The target was a DUF7684 domain-containing protein from Pseudomonadota, possibly a single domain of it. Its binding site spanned helices, a strand and neighbouring loops, and the binder was an antibody Fv. All structures and outcomes described here were computed from models of the complex, and none was measured.

Target sequence: MNYIQVKEQEALPSIEHLYPFKCLVIISENVSQVRQDEISMWLVKSGCVVMCAWGISCSSWDDSVDYACIEMFNYNQPPPERFVLTTWHENESLDEAMFFLKHLISHPEHNLENIILLHISSKNQSKEIIAKFENA

Starting Fv: VH: EVQLVQSGAEVKKPGESLKISCKGSGYIFTKYWIGWVRQMPGEGLEWLGIIYPGDSDTKYSPSFQGQVTISVDKSINTAYLHWSSLKASDTAMYFCARRGPGGYLGYHENRALDPWGQGTLVTVSS VL: EIQMTQSPSTLSASVGDRVTITCRASQSRISSIAWYQQKPGKAPKLLIYKAFLLESGVPSRFSASGSGTEFTLTISGLQPDDFATYYCQQSKGDPIAFGQGTKVEIK

Backbone model:
Amino acid sequence: MNYIQVKEQEALPSIEHLYPFKCLVIISENVSQVRQDEISMWLVKSGCVVMCAWGISCSSWDDSVDYACIEMFNYNQPPPERFVLTTWHENESLDEAMFFLKHLISHPEHNLENIILLHISSKNQSKEIIAKFENA
Amino acid sequence: EVQLVQSGAEVKKPGESLKISCKGSGYIFTKYWIGWVRQMPGEGLEWLGIIYPGDSDTKYSPSFQGQVTISVDKSINTAYLHWSSLKASDTAMYFCARRGPGGYLGYHENRALDPWGQGTLVTVSS
Amino acid sequence: EIQMTQSPSTLSASVGDRVTITCRASQSRISSIAWYQQKPGKAPKLLIYKAFLLESGVPSRFSASGSGTEFTLTISGLQPDDFATYYCQQSKGDPIAFGQGTKVEIK
């Protein structure tokens, strides 16, 4: 399990070595649409195959990742092993979204062991978030 | 197998009430939205509204707001479309459809309508 | 609210033809377009979801593409079984909107 904090103007780390991985995007604050699209494309290009969104405007992050997948594959059907499952979790606690990612969602082509907790925030809350996830 | 089975065809007169049903089986009924779609004779598909059986959250197309009522009885895995007073212009085929796949544990997904019920023909004539 | 405008309304084609149906959304960045096939007297059948993903059991002669506001369903090598009416649909959020349909008739 990997915690990554991302904010508006910061280089995105290299994570291709985690392919295939599942990701919970925890949106604690807004970023620009340009930045949201950049992060979404970075996830898809890096090998994300499951993305669950929770927090502010989480349905728009679901859209951004789906749109990134369409662009990544030049508007063609992706190979089954690169197909990205996306969900958004309105009216749920963070604990419920974590439980879903950790225990319930699966990908038809992968046994997913690699997990990213992607925190969209100007503040680092790694200790709190990691502790919540370990207890989920 | 996931199925939606609708009640049978109805022949009614203007001013009568009517309630048609859509019974879901083969999946967790309370975890998927159920929608209703109208098709007038020789016409296209029209969205009426959608309901989440888990909490009865209901959304209507603006064109149909106040003209029909969508409800559920989750104890029997059944959704309903109800008119208090039918009009001849209500003559149509009515479909229910589940929003799927991937509504696991009530999570919203970018999903189409699958499966569809077989349809209920409603004829309203004097 | 999202409106879907579908063209053409009617299309005449022969077995073996490549046919293309276009659906235009009133808003950009739509990633939740679905395509349905409906035969007379039957319920619609899901063909494609999330703009380009083929539903299980749908023949590979069906394909879709899209970007922004314009989405296309293509049938490569039309078969007798493909004579039907086709609908696009925006499926995320509410209200959900259908295109007005395209009837594919065998010439």

Numbering runs sequentially along each chain rather than following an antibody scheme. Binder residues are marked heavy or light, and unmarked residues belong to the target. Each variant was made from and compared with the running best, initially the starting Fv.

The first variant combined heavy E109→Q, light R29→A and light L53→H. Heavy E109 in CDR-H3 had grazed T86, T87 and W88, light R29 in CDR-L1 had paired with D37 and rested on Y67, and light L53 in CDR-L2 had lain against P78 and F83. Predicted binding was much weaker. No reliable pose emerged to show which change mattered, and the starting Fv was retained.

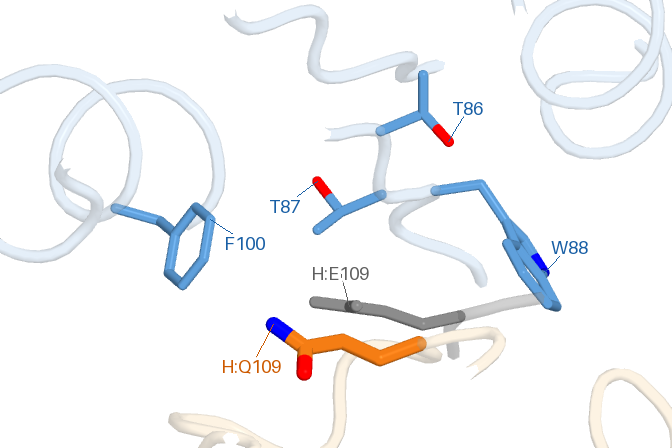
Heavy E109→Q near T86, T87 and W88, with the old side chain gray, the new one orange and target residues blue. Only one of the repeated predictions is pictured each time, with dashes for its possible hydrogen bonds; a bond that most other predictions lack is treated as absent in the text.

Heavy Y104→T replaced a CDR-H3 tyrosine that had no persistent target contact. The change was predicted to stabilize the complex and entered the running best. The threonine made no persistent contact either, suggesting an indirect effect on the loop. Heavy R111 gained a salt bridge to D63 and packing against W88, while light K92 lost its salt bridges to D62 and D63.

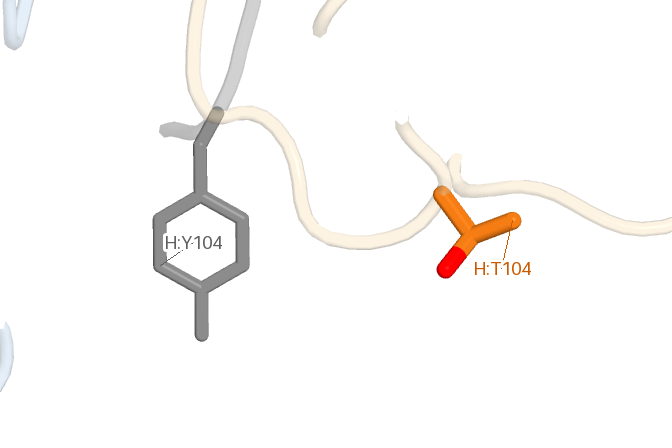
Heavy Y104→T, with the old binder laid onto the new pose and no target residue close enough to draw.

Heavy H108→Y and heavy E109→P were tested with light R29→G and light L53→Y. The histidine had formed a backbone hydrogen bond with W88, and the glutamate had brushed the same strand. The arginine had contacted D37 and Y67, and the leucine F83. The set was predicted to destabilize the complex greatly and was dropped. In a shifted pose, heavy P109 met T87 and light Y53 met F83, but heavy Y108 only skimmed L85. Losing the bond to W88 may have contributed.

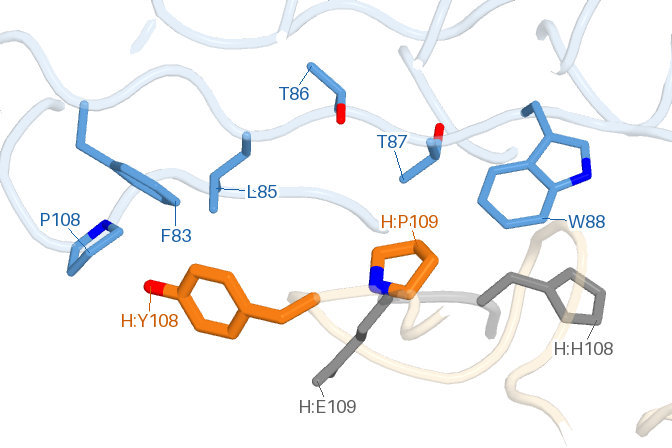
Heavy H108→Y and heavy E109→P near L85, T87 and W88, with the old binder laid onto the new pose.

Another variant carried heavy N110→D, light I30→F, light S31→R and light F52→Y. The asparagine had lightly touched W88, and the isoleucine Y67 and I70. The serine had sat against D63, D66 and Y67, and the phenylalanine against I70 and the N76–P78 loop. Predicted binding was far weaker, and the Fv could not be placed with confidence. Crowding at the helix and an added negative charge near an acidic surface were both plausible causes.

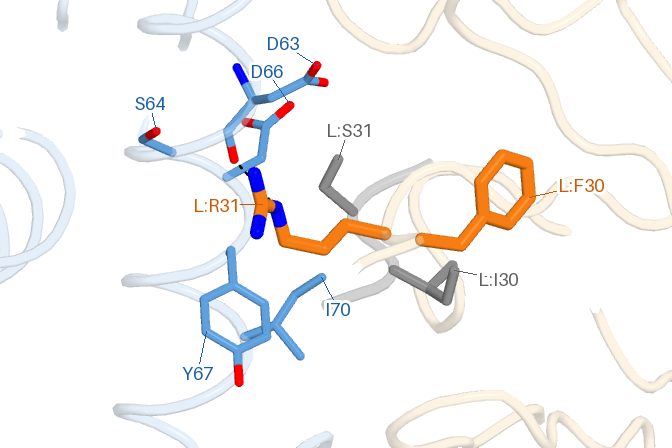
Light S31→R and light I30→F beside D63, D66, Y67 and I70.

Light S31→H, light K50→N and light A51→E altered residues facing one helix. The serine had contacted D63, D66 and Y67, the lysine had bonded to D66 and T86, and the alanine had rested on I70. Together the changes were predicted to destabilize the complex severely. No dependable pose remained, but removing a positive charge and adding a negative one probably suited this acidic helix poorly.

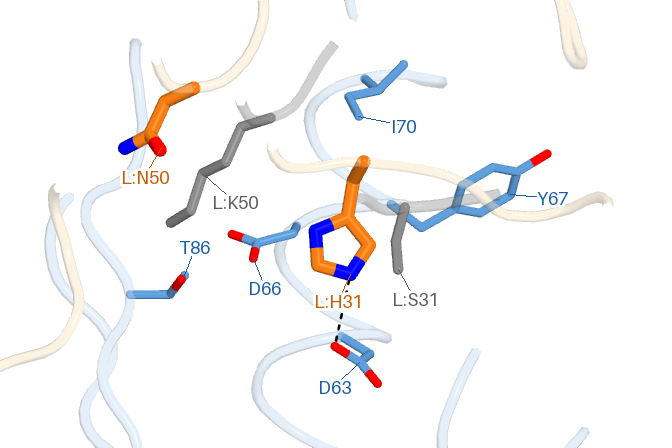
Light S31→H and light K50→N near D63, D66, Y67 and T86.

Light S31→K changed only the serine lying against D63, D66 and Y67. Predicted binding was much weaker, with no reliable pose. Although lysine might have complemented the aspartates, the position appeared to lack room for it, an inference consistent with the arginine and histidine variants.

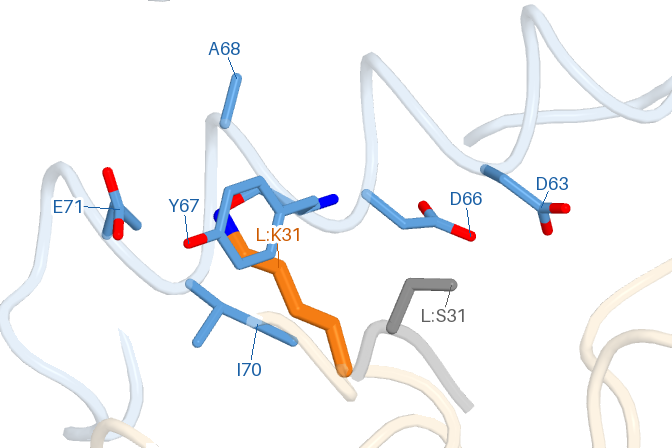
Light S31→K near D63, D66 and Y67, with the variant laid onto the earlier design's pose.

Heavy H108→Y, light R29→G and light L53→Y were next joined by light D94→N. The first three positions had contacted W88, D37 with Y67, and F83, respectively, whereas the CDR-L3 aspartate had no regular partner. This combination was predicted to destabilize the complex greatly. The pose was too uncertain to reveal why, and the running best still carried only heavy Y104→T.

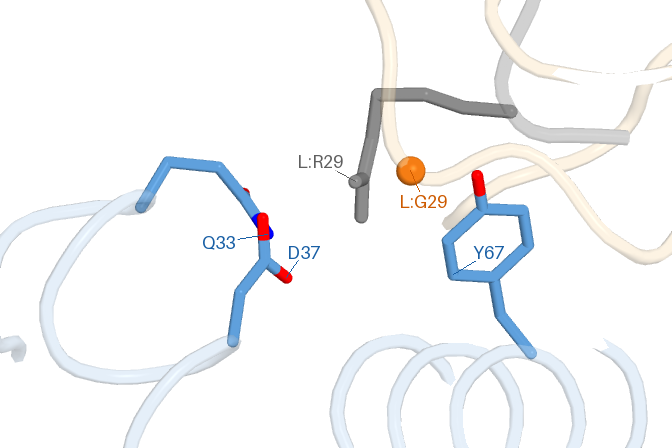
Light R29→G near Q33, D37 and Y67.

Heavy W33→Y, heavy N110→K, heavy D114→N and light A51→V were made together. The CDR-H1 tryptophan had grazed E90 and the asparagine W88, while the aspartate had no lasting contact and the alanine lay on I70. Predicted binding was much stronger, and all four changes were carried forward. In a shifted pose, heavy K110 formed salt bridges with D62 and D66 and hydrogen bonds with T86. Heavy Y33 hydrogen-bonded to E90 and N91, light V51 reached Y75 as well as I70, and heavy N114 remained unengaged. The backbone bond to W88 passed from heavy H108 to heavy G103, and heavy T104 bonded to E92. Better charge and hydrogen-bond complementarity probably helped, although this variant isolated no single change.

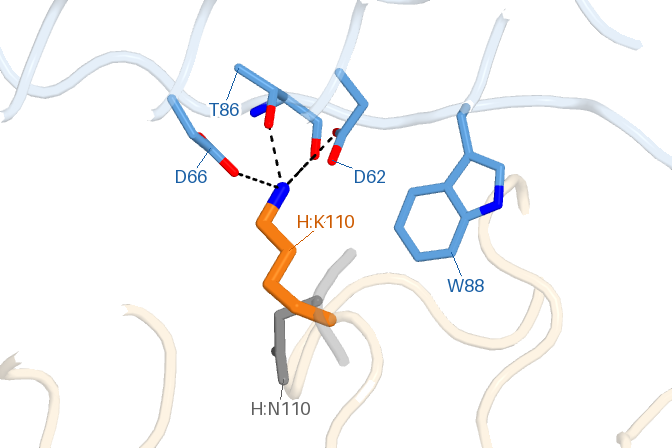
Heavy N110→K among D62, D66, T86 and W88.

The next variant comprised heavy Y33→R, heavy G103→P, heavy Y107→K and light F52→R. Heavy Y33 had bonded to E90 and N91, and heavy G103 to the W88 backbone. Heavy Y107 had covered L85, T87 and F100, and light F52 had lain on I70 and Y75. Predicted binding was weaker, so none was kept. The pose moved and light R52 gained a bond to the N76 backbone, but heavy R33 and heavy K107 made only marginal contacts. Heavy P103, which has no backbone NH, rested on T87 without bonding to W88. The heavy-chain losses probably outweighed the light-chain gains.

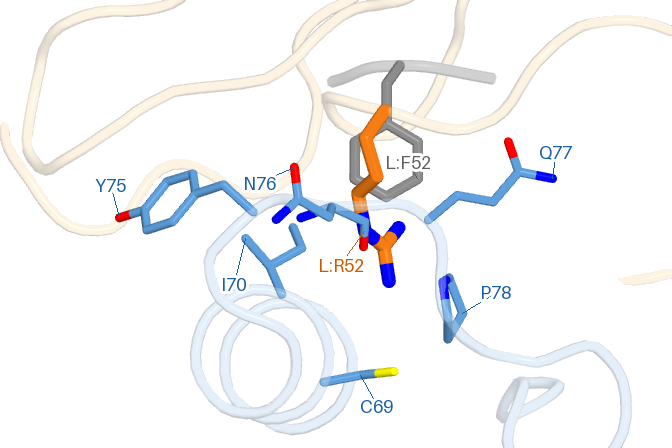
Light F52→R near I70, Y75, N76 and Q77.

Heavy K110→D reversed the charge of the residue linking D62, D66 and T86. It was predicted to destabilize the complex and was discarded. The aspartate lost those bonds and sat close to both target carboxylates, making repulsion a likely contributor.

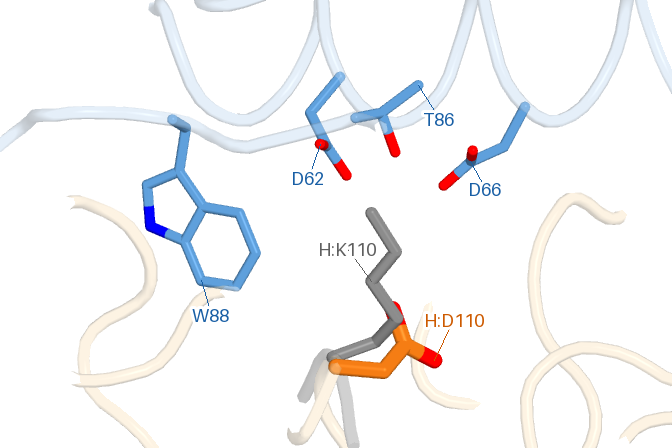
Heavy K110→D beside D62, D66, T86 and W88.

Heavy R99→N, heavy P101→N and heavy G103→S were combined with light K50→E. The arginine had paired with E90, the proline had brushed W88, E90 and N91, the glycine had bonded to W88, and the lysine had paired with D66. Predicted binding was far weaker than for the running best. None of the new heavy residues held a target contact, and light E50 brought a like charge close to D66. Both effects could have contributed.

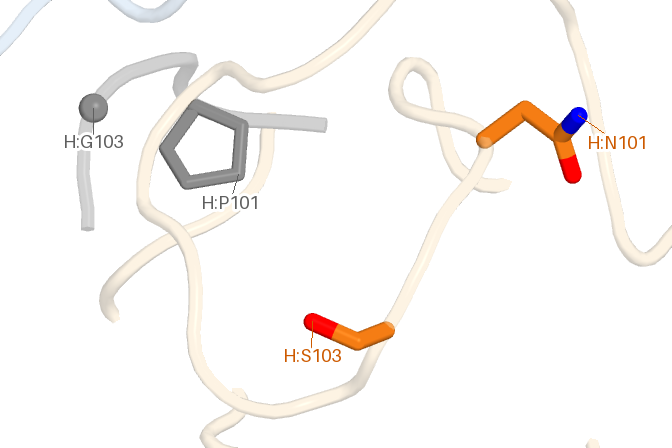
Heavy G103→S and heavy P101→N, with the old binder laid onto the new pose and no target residue close enough to draw.

Heavy K110→R substituted another cation for the lysine bonded to D62, D66 and T86. The change was predicted to destabilize the complex greatly, so lysine stayed. The arginine found no stable partner, and the salt bridge from heavy R99 to E90 also disappeared. Charge alone seemed insufficient, perhaps because the broad guanidinium group could not fit where the compact ammonium group had.

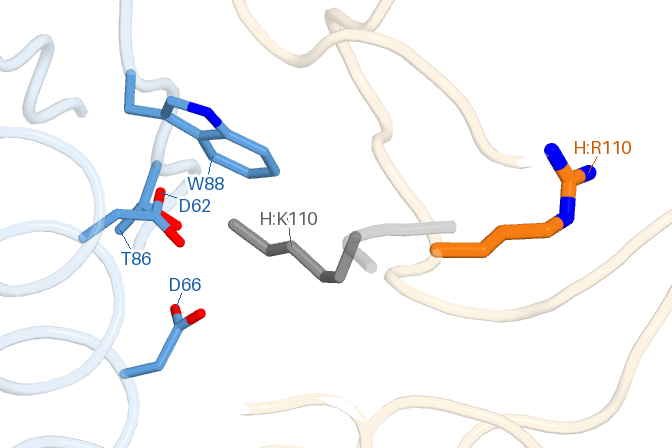
Heavy K110→R beside D62, D66, T86 and W88.

Heavy R111→S shortened a side chain that had hydrogen-bonded to S59, paired with D62 and lain against W88. Predicted binding was much weaker, and the arginine was retained. The serine only grazed W88, and heavy K110 lost its salt bridges too. Heavy R111 therefore probably helped position its neighbour besides making contacts of its own.

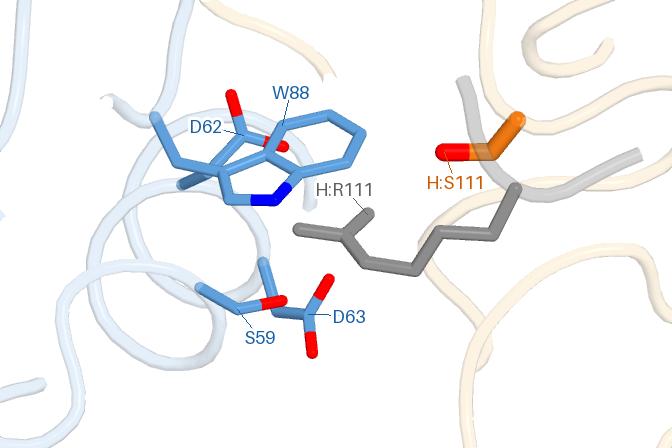
Heavy R111→S near S59, D62, D63 and W88.

Heavy P101→A was tested with light R29→K and light L53→Y. The proline had skimmed W88, E90 and N91, and the arginine had paired with D37 and E71 while resting on Y67. The leucine by now had no consistent contact. The variant was predicted to stabilize the complex and became the running best. Light Y53 packed against Q77 and F83, light K29 kept Y67 without the salt bridges, and heavy A101 remained peripheral. The added aromatic packing may have helped, but it was never isolated, and the same tyrosine had appeared in two variants with much weaker predicted binding.

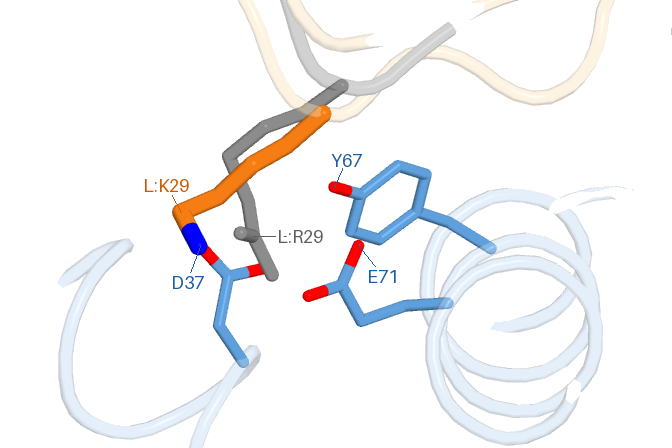
Light R29→K near D37, Y67 and E71.

This variant was the best overall, with a confidently modelled interface and much stronger predicted binding than the starting Fv. It carried W33→Y, P101→A, Y104→T, N110→K and D114→N in the heavy chain, and R29→K, A51→V and L53→Y in the light chain.

Final Fv: VH: EVQLVQSGAEVKKPGESLKISCKGSGYIFTKYYIGWVRQMPGEGLEWLGIIYPGDSDTKYSPSFQGQVTISVDKSINTAYLHWSSLKASDTAMYFCARRGAGGTLGYHEKRALNPWGQGTLVTVSS VL: EIQMTQSPSTLSASVGDRVTITCRASQSKISSIAWYQQKPGKAPKLLIYKVFYLESGVPSRFSASGSGTEFTLTISGLQPDDFATYYCQQSKGDPIAFGQGTKVEIK

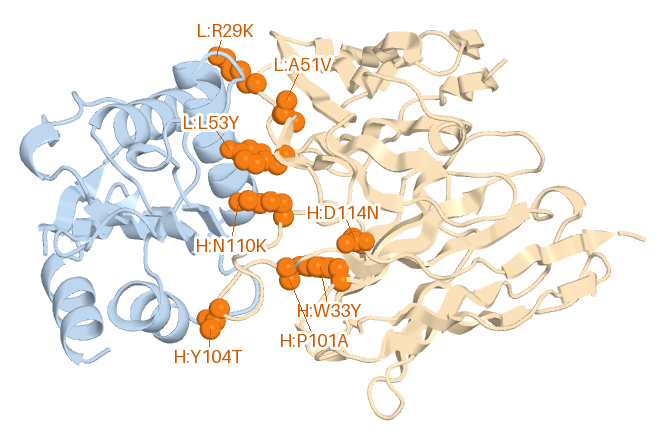
The final complex, with the target pale blue, the binder pale orange and side chains that differ from the start as orange spheres.

Overall, the predictions favored well-fitted positive charges against the acidic patch of D62, D63 and D66. Single changes gave the clearest support for lysine at heavy 110, arginine at heavy 111 and a small residue, serine, at light 31. Light K50 and light K92 supplied further salt bridges to this patch.

Less directly, the models favored glycine at heavy 103 for backbone pairing with W88, and polar partners for the E90–E92 loop in heavy Y33, heavy R99 and heavy T104. Aromatic or nonpolar side chains suited the flanks, with heavy Y107 over L85, T87 and F100, and light V51, light F52 and light Y53 along I70, Y75, Q77 and F83. Salt bridges from light 29 appeared dispensable. The predictions argued against acidic residues facing D62 or D66, bulk at light 31, shortening heavy R111, and treating arginine as interchangeable with lysine at heavy 110.